The target was the ThsB TIR-like domain-containing protein of the Thoeris system, from Mycoplasmopsis columbina SF7.

Target sequence: MSKTKYFLSYSHEHENKDKIQKIQETMKNWGHAINLSEREDKSKYNDETIWNYLKERISDSSLTILLYSEDLEERNKYKIEPSNNFRNSGWIYNEISASLRDWKDNRINALICVIDEKIENDFFYHDTIRTYKLPQILYKNEEYIVFAKYSKFINDNNYLDEKIKEALKNRKEQIEKNKFNINYELHRKRW

Starting binder, the first template: LSDDGIDKLENMTPEERRKFMKKLLDEGYFEYKRLKKSGYSDEEISREAKRIKRILERYKEAFADIVKKNGPTDEDKRVLYHYDLFLESLDR

A model of the two together, with the target as the first chain:
């Protein structure tokens, strides 16, 4: 089985650093993933891999992992009108939109949205998520996107494996069968 | 999910009203999600989606009227926005 190349999409606030590092360690320990979003010194990756990240954004990966962190939820919660300035939301929105885009040269990415443990209970009832409370780009694509609890994603190997397999299955079915109604060009004012 | 609680909205505090509205939206949302997963016919799904939509629209309208009189807070507007999102999705 070939390794899955993945990209992390996350807010760069200091409070998220440990969570992102833990996600990266978890994916490394899963043993079938290549992290394309990690920027290390050049001795770990050849220049070609770095170039592909810079030029193609997410397009060489097959999986995007989004951390939906508490700070992103705070920005979402206070954005009732589309005109609200959500600084840096445009970057994460662009990363999600690019992940969901099916281009001639680049296929749609699988997408796992990991919900920060601090807000898990606001969104999950048992294993079912209330996606209508999320930004529109996530909600409108809820049947394609795989949602995961951070606490289980990093602590339960079976949960992790099942979430990744589900996300990759959704990607395969979208590529082969056009199974899902993907909404990647939502107007930014509806984040 | 039922429309039996519409008349009760006026007697609630603003916080109780928002909590009640959120509970109703959750009920409609999870009822629809369960229906989609249960293998019912497209016709049965459509009929139940229309029922859910009618009930939640009545609650949304009643809530909107109440908060308009009192001056809607940002929290009230967020409740209405979430209703709009789900109701729009029931149209397909």

Every structure and every binding effect described here came out of a computation, not an experiment, so whether any of these proteins really binds is unknown.

The first variant carried D26W, a mutation in helix 2 of the binder. Basically, D26W was predicted to push binding downward, and the starting design remained the template. In that design, D26 formed a salt bridge with the target's R130, packed against the same residue and hydrogen-bonded to the target's Y132. The model did not place W26 with confidence, so its new contacts could not be read. A likely reason for the loss is charge: tryptophan is neutral and cannot pair with an arginine as aspartate does.

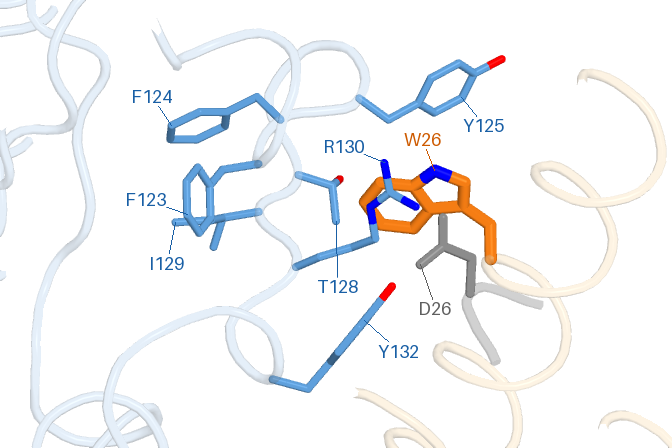
Close-up of D26W, with the old side chain in gray, the new one in orange and target residues, including R130 and Y132, in blue. These views use one predicted model apiece and draw its polar contacts as dashes; the discussion ignores those that don't recur across predictions.

The next variant joined two mutations in helix 4 of the binder, R78Y/L85K. Our model suggested that the pair enhanced recognition of the target, and it became the new template. R78 had packed on the target's K77 and hydrogen-bonded to that residue's backbone; Y78 packed on K77 and I80 and hydrogen-bonded to E73. L85 had only packed on the target's Y139, whereas K85 kept that packing and its side chain also hydrogen-bonded to the backbone of Y132 and L134. The binder's D74 and K77 lost their packing on I80. The added polar contacts probably helped, but the two mutations came together and the credit could not be divided.

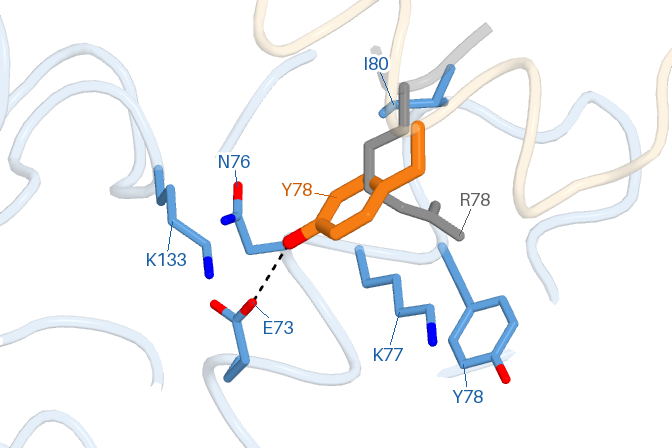
Close-up of R78Y, with the target's E73, K77 and I80 among the residues drawn.

L25A shortened a side chain in helix 2 of the binder. After L25A, the binder was expected to bind far more loosely, and the template did not change. L25 had packed on the target's Y132. A25 was not placed with confidence, so its contacts were unknown. The plain inference is one of size: alanine has much less nonpolar surface than leucine to lay against a tyrosine ring.

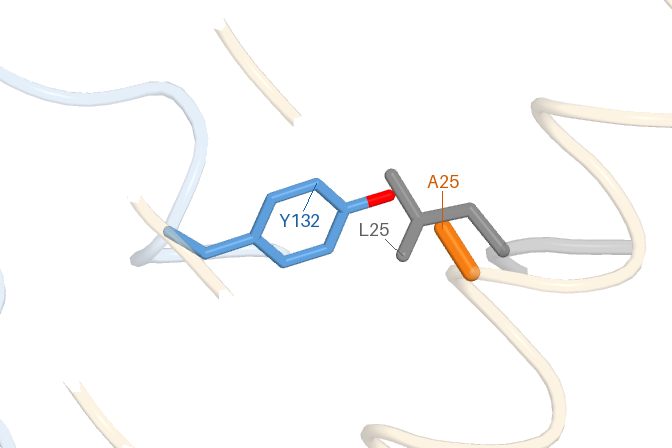
Close-up of L25A beside the target's Y132.

Y29F, also in helix 2 of the binder, removed a single hydroxyl group. Against the template, the Y29F variant was predicted to win on affinity by a large margin, and it took over as the template. Y29 had hydrogen-bonded to the target's T131 and to the backbone of I129, while packing on R130 and Y132. F29 kept the packing and gave up both hydrogen bonds. The contact list alone would not have forecast such a gain. Perhaps the hydroxyl cost more to bury than its hydrogen bonds repaid, leaving the purely nonpolar ring better suited to the site. Elsewhere, the binder's K85 gained packing on the target's Q136.

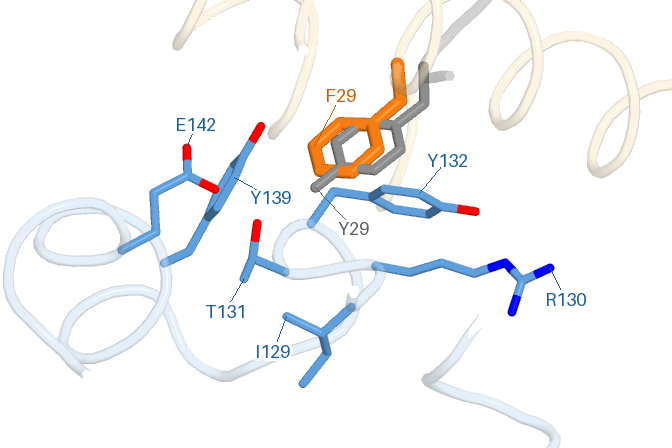
Close-up of Y29F, with the target's I129, R130, T131 and Y132 among the residues drawn.

D74E lengthened an acidic side chain in helix 4 of the binder. Basically, D74E was predicted to push binding nowhere, and the template was kept. In this template D74 had no steady contact with the target, and E74 found none either. The mutation also preserved the negative charge, so a neutral result was unsurprising.

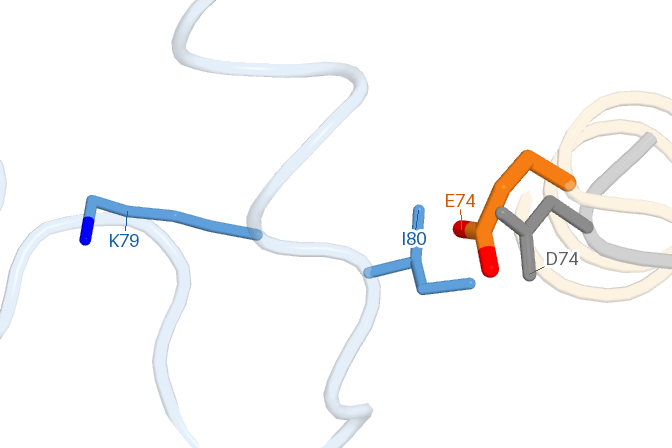
Close-up of D74E, with the target's K79 and I80 drawn.

F86Y added a hydroxyl group to a ring further along helix 4. Our model suggested that F86Y strongly hindered recognition of the target, and the template stood. F86 lay at the fringe of the interface, making only slight contact with the target's Y132 and Y139, and Y86 did the same. The binder's E75 even gained a hydrogen bond to the target's Y78. The contacts therefore did not explain the large loss. One possibility is that the added polar group was poorly tolerated around position 86.

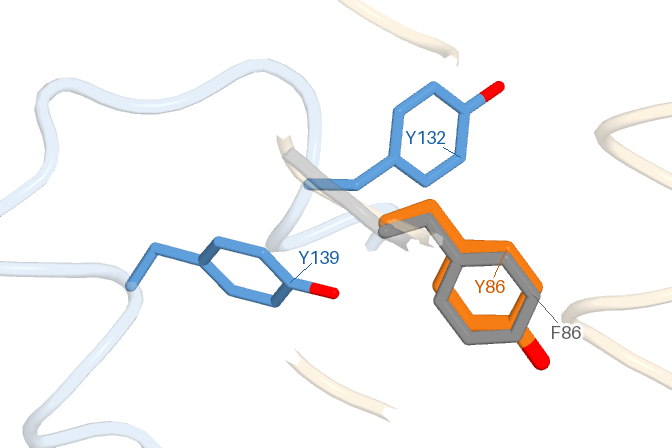
Close-up of F86Y, with the target's Y132 and Y139 drawn.

The variant F29L/Y78F changed helix 2 and helix 4 of the binder at once. After F29L/Y78F, the binder was predicted to bind much more loosely, so the template was retained. F29 had packed on the target's R130 and Y132. Y78, whose partners had shifted a little in this template, hydrogen-bonded to the target's N76 and packed on N76 and K77. Neither replacement was placed with confidence. Leucine lacks an aromatic ring and phenylalanine cannot hydrogen-bond through its side chain, so either change could have hurt; this variant could not say which did.

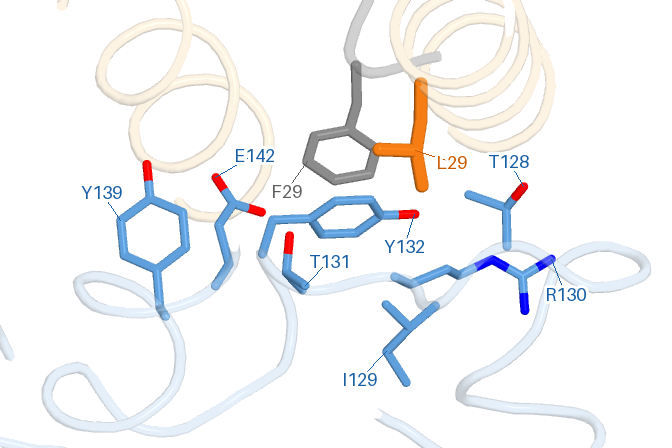
Close-up of F29L from the F29L/Y78F variant, with the target's R130 and Y132 among the residues drawn.

D26W then came up again, this time on the improved template. Against that template, the D26W variant was predicted to lose heavily on affinity, and it was not carried forward. D26 still made its salt bridge with the target's R130, packed on it and hydrogen-bonded to Y132. As before, W26 had no reliable placement. The loss of negative charge opposite R130 remained the simplest explanation, and the predicted penalty was larger here than on the starting design.

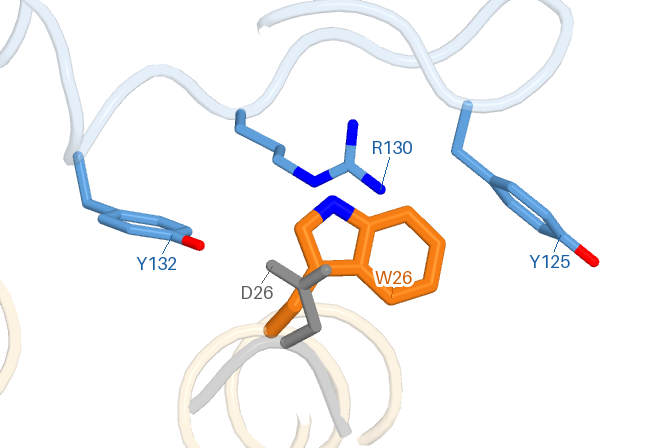
Close-up of D26W laid onto the earlier design's pose, with the target's Y125, R130 and Y132 drawn.

F29L/R92Y paired the helix 2 position with the last residue of the binder, which sits in a loop. Basically, F29L/R92Y was predicted to push binding sharply downward, and the template held. L29 packed on the target's T128 and R130 but lost F29's contact with Y132. R92 had formed a salt bridge with the target's E142 and hydrogen-bonded to the backbone of K140; Y92 had no steady contact. There were knock-on changes too: D26 lost its hydrogen bond to Y132 but packed on Y125, F30 lost its packing on T128 and R130, and K85 gained packing on Y132. Losing the aromatic ring at 29 and the positive charge at 92 were both plausible causes, and they could not be separated.

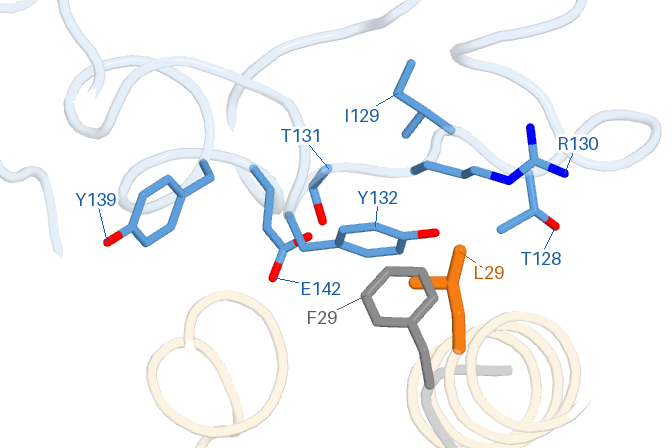
Close-up of F29L from the F29L/R92Y variant, with the target's T128, R130 and Y132 among the residues drawn.

D26E kept the acid in helix 2 but made it longer. Our model suggested that D26E severely hindered recognition of the target, leaving the template as it was. E26 retained both the salt bridge and the packing with the target's R130, but the hydrogen bond to Y132 was gone. Negative charge alone was apparently not enough at this position; the shorter acid seemed to suit it better, perhaps because it could serve both target residues.

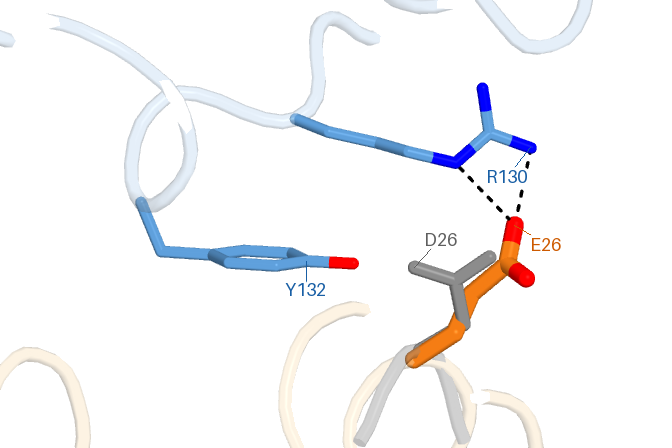
Close-up of D26E, with the target's R130 and Y132 drawn.

F86L replaced the fringe phenylalanine of helix 4 with a smaller, non-aromatic side chain. After F86L, the binder was expected to bind more loosely, and F86 stayed in the template. L86 kept a slight touch on the target's Y139 but lost the one on Y132, while the binder's K85 no longer packed on Q136. These were small changes. They suggested that the aromatic ring was useful at 86, though perhaps not mainly through direct contact.

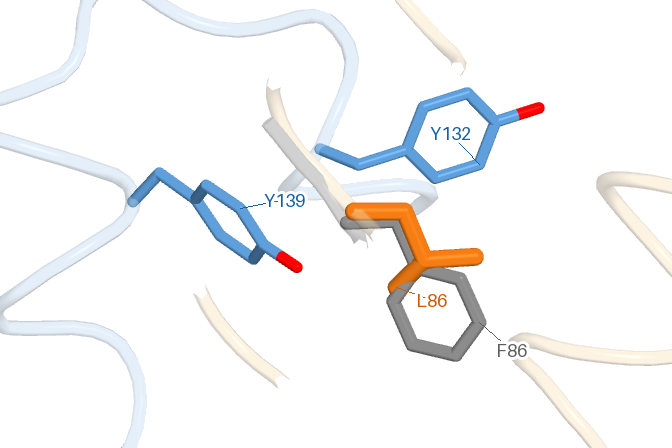
Close-up of F86L, with the target's Y132 and Y139 drawn.

D26Y put an aromatic residue bearing a hydroxyl group at the same helix 2 position as before. Against the template, the D26Y variant was predicted to lose on affinity by a wide margin, so D26 remained. The aspartate's salt bridge with the target's R130 and hydrogen bond to Y132 were at stake, and Y26 was not placed with confidence. Tyrosine can hydrogen-bond, but it is normally uncharged, so it could not be expected to replace the salt bridge.

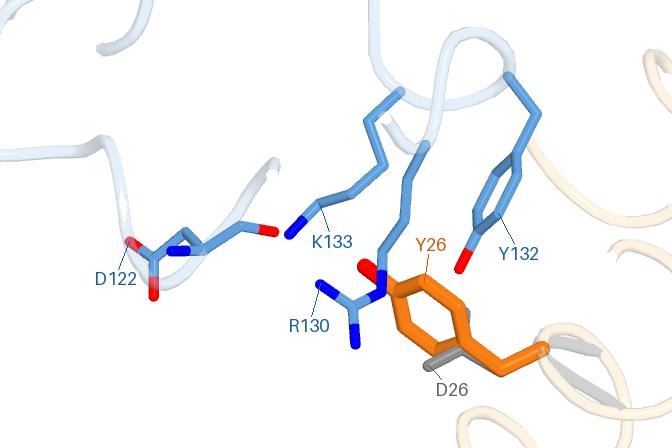
Close-up of D26Y laid onto the earlier design's pose, with the target's R130 and Y132 among the residues drawn.

K33N/R92Q changed one residue in helix 2 and the terminal loop residue of the binder. Basically, K33N/R92Q was predicted to push binding downward, and the template was unchanged. Both K33 and R92 had formed salt bridges with the target's E142, and R92 had also hydrogen-bonded to the backbone of K140. N33 made only marginal contact with E142, and Q92 had no steady contact at all. Two positive charges facing an acid had been replaced by neutral side chains, a likely reason for the loss, although the share owed to each was unknown.

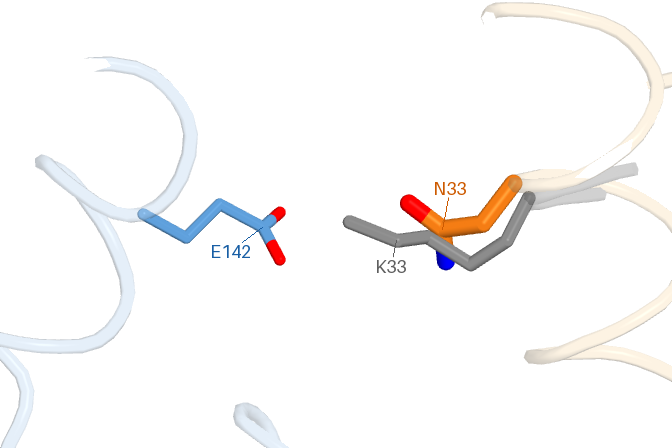
Close-up of K33N from the K33N/R92Q variant, with the target's E142 drawn.

K33F placed a nonpolar ring at the same helix 2 position, with nothing else altered. Our model suggested that K33F hindered recognition of the target, so K33 was kept. The salt bridge with the target's E142 disappeared, and F33 packed on T128 instead. That new packing apparently did not make up for the lost charge pairing.

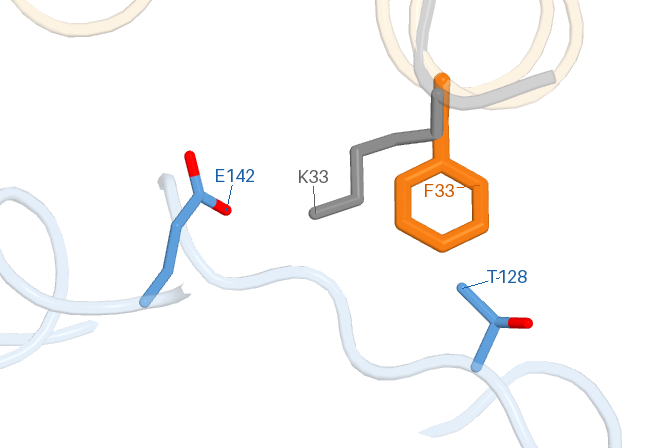
Close-up of K33F, with the target's T128 and E142 drawn.

F29M put a flexible, nonpolar side chain at position 29 in helix 2. After F29M, the binder was predicted to bind far more loosely, and the template still carried F29. The phenylalanine had packed on the target's R130 and Y132; M29 had no trustworthy placement. Methionine is nonpolar but not aromatic, which suggested that greasiness alone did not satisfy this site.

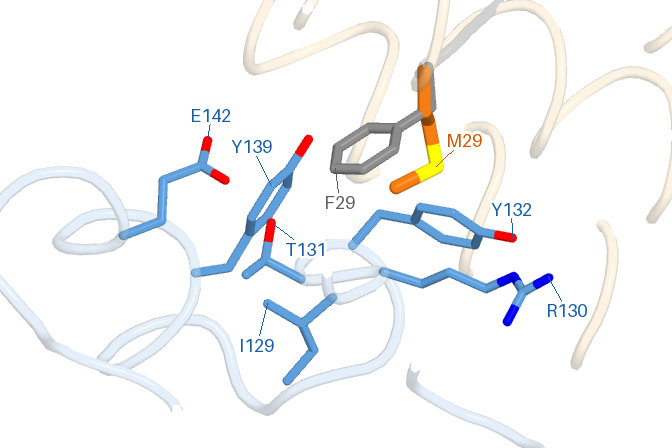
Close-up of F29M laid onto the earlier design's pose, with the target's R130 and Y132 among the residues drawn.

F29W kept an aromatic side chain at that position but enlarged it. Against the template, the F29W variant was predicted to lose badly on affinity, and it was set aside. Yet W29 still packed on the target's R130 and Y132, added packing on Y139 and hydrogen-bonded to the backbone of I129. The binder's K33 also gained packing on T128. More contacts did not mean better predicted binding; the larger side chain may simply have been too bulky for the space.

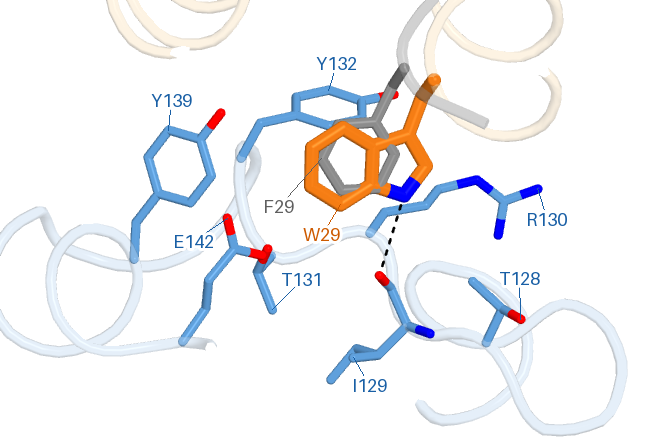
Close-up of F29W, with the target's I129, R130, Y132 and Y139 among the residues drawn.

K22P introduced a proline into helix 2 of the binder. Basically, K22P was predicted to push binding upward, and it joined the template. K22 had barely reached the target's Y132, and P22 was no closer. The contacts offered no explanation for the gain. Proline restricts the backbone and often disturbs the middle of a helix, so an effect on the binder's own shape was possible but not shown.

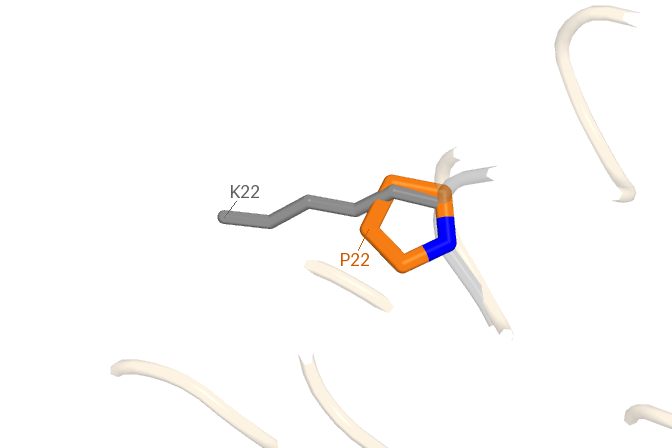
Close-up of K22P, where no target residue is close enough to be drawn.

K85L restored the original leucine in helix 4, now on the improved background. Our model suggested that K85L hindered recognition of the target, so the lysine stayed. L85 kept the packing on the target's Q136 and Y139 but lost the side-chain hydrogen bonds to the backbone of Y132 and L134. Because nothing else changed, this variant isolated the lysine's contribution: its polar reach probably added something that nonpolar packing did not.

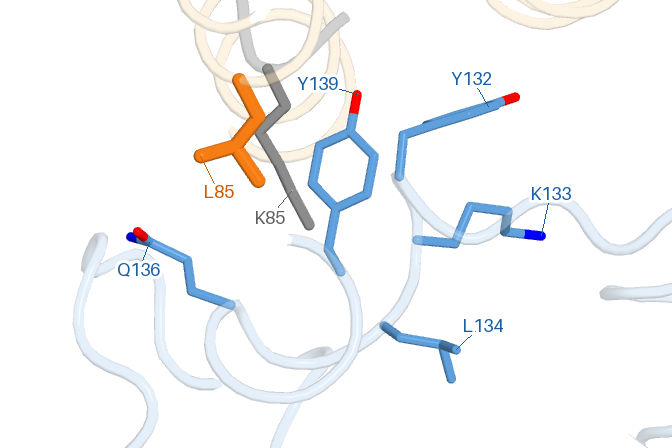
Close-up of K85L, with the target's Y132, L134, Q136 and Y139 among the residues drawn.

The best design overall was therefore the starting binder with K22P/Y29F/R78Y/L85K, predicted to bind far better than the start.

Final binder: LSDDGIDKLENMTPEERRKFMPKLLDEGFFEYKRLKKSGYSDEEISREAKRIKRILERYKEAFADIVKKNGPTDEDKYVLYHYDKFLESLDR

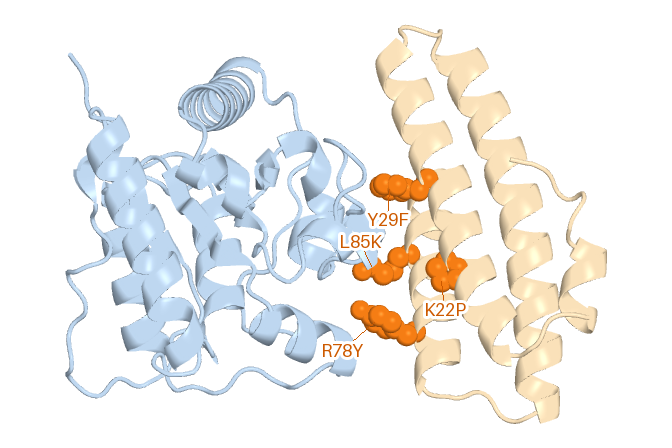
The whole final complex, with the target in pale blue, the binder in pale orange and the side chains that differ from the start as orange spheres.

Taken together, the predictions favored a binder that met the target's R130 and Y132 with a few closely matched side chains from helix 2. Position 25 wanted a sizeable nonpolar residue such as leucine, and alanine was too small. Position 26 wanted aspartate specifically: tryptophan and tyrosine lost the charge, and glutamate kept it but still fell far short. Position 29 wanted phenylalanine. Tyrosine was much weaker, methionine and tryptophan were poor, and leucine failed in both variants that carried it, though always beside a second mutation.

Facing the target's E142, position 33 favored a positively charged lysine. R92 probably helped there too, but it was never changed alone. In helix 4, position 85 favored a lysine that could both pack on Y139 and hydrogen-bond to the target's backbone. Position 86 favored phenylalanine over tyrosine or leucine, for reasons the contacts left unclear. Y78 belonged to a winning pair, but its own share was unresolved. D74 tolerated glutamate, and the benefit of P22 remained unexplained. F30, H82 and S89 also touched the target but were never mutated, so their importance was untested.

What the predictions advised against was removing charge opposite R130 or E142, trimming L25, and enlarging the ring at position 29 merely to collect more contacts.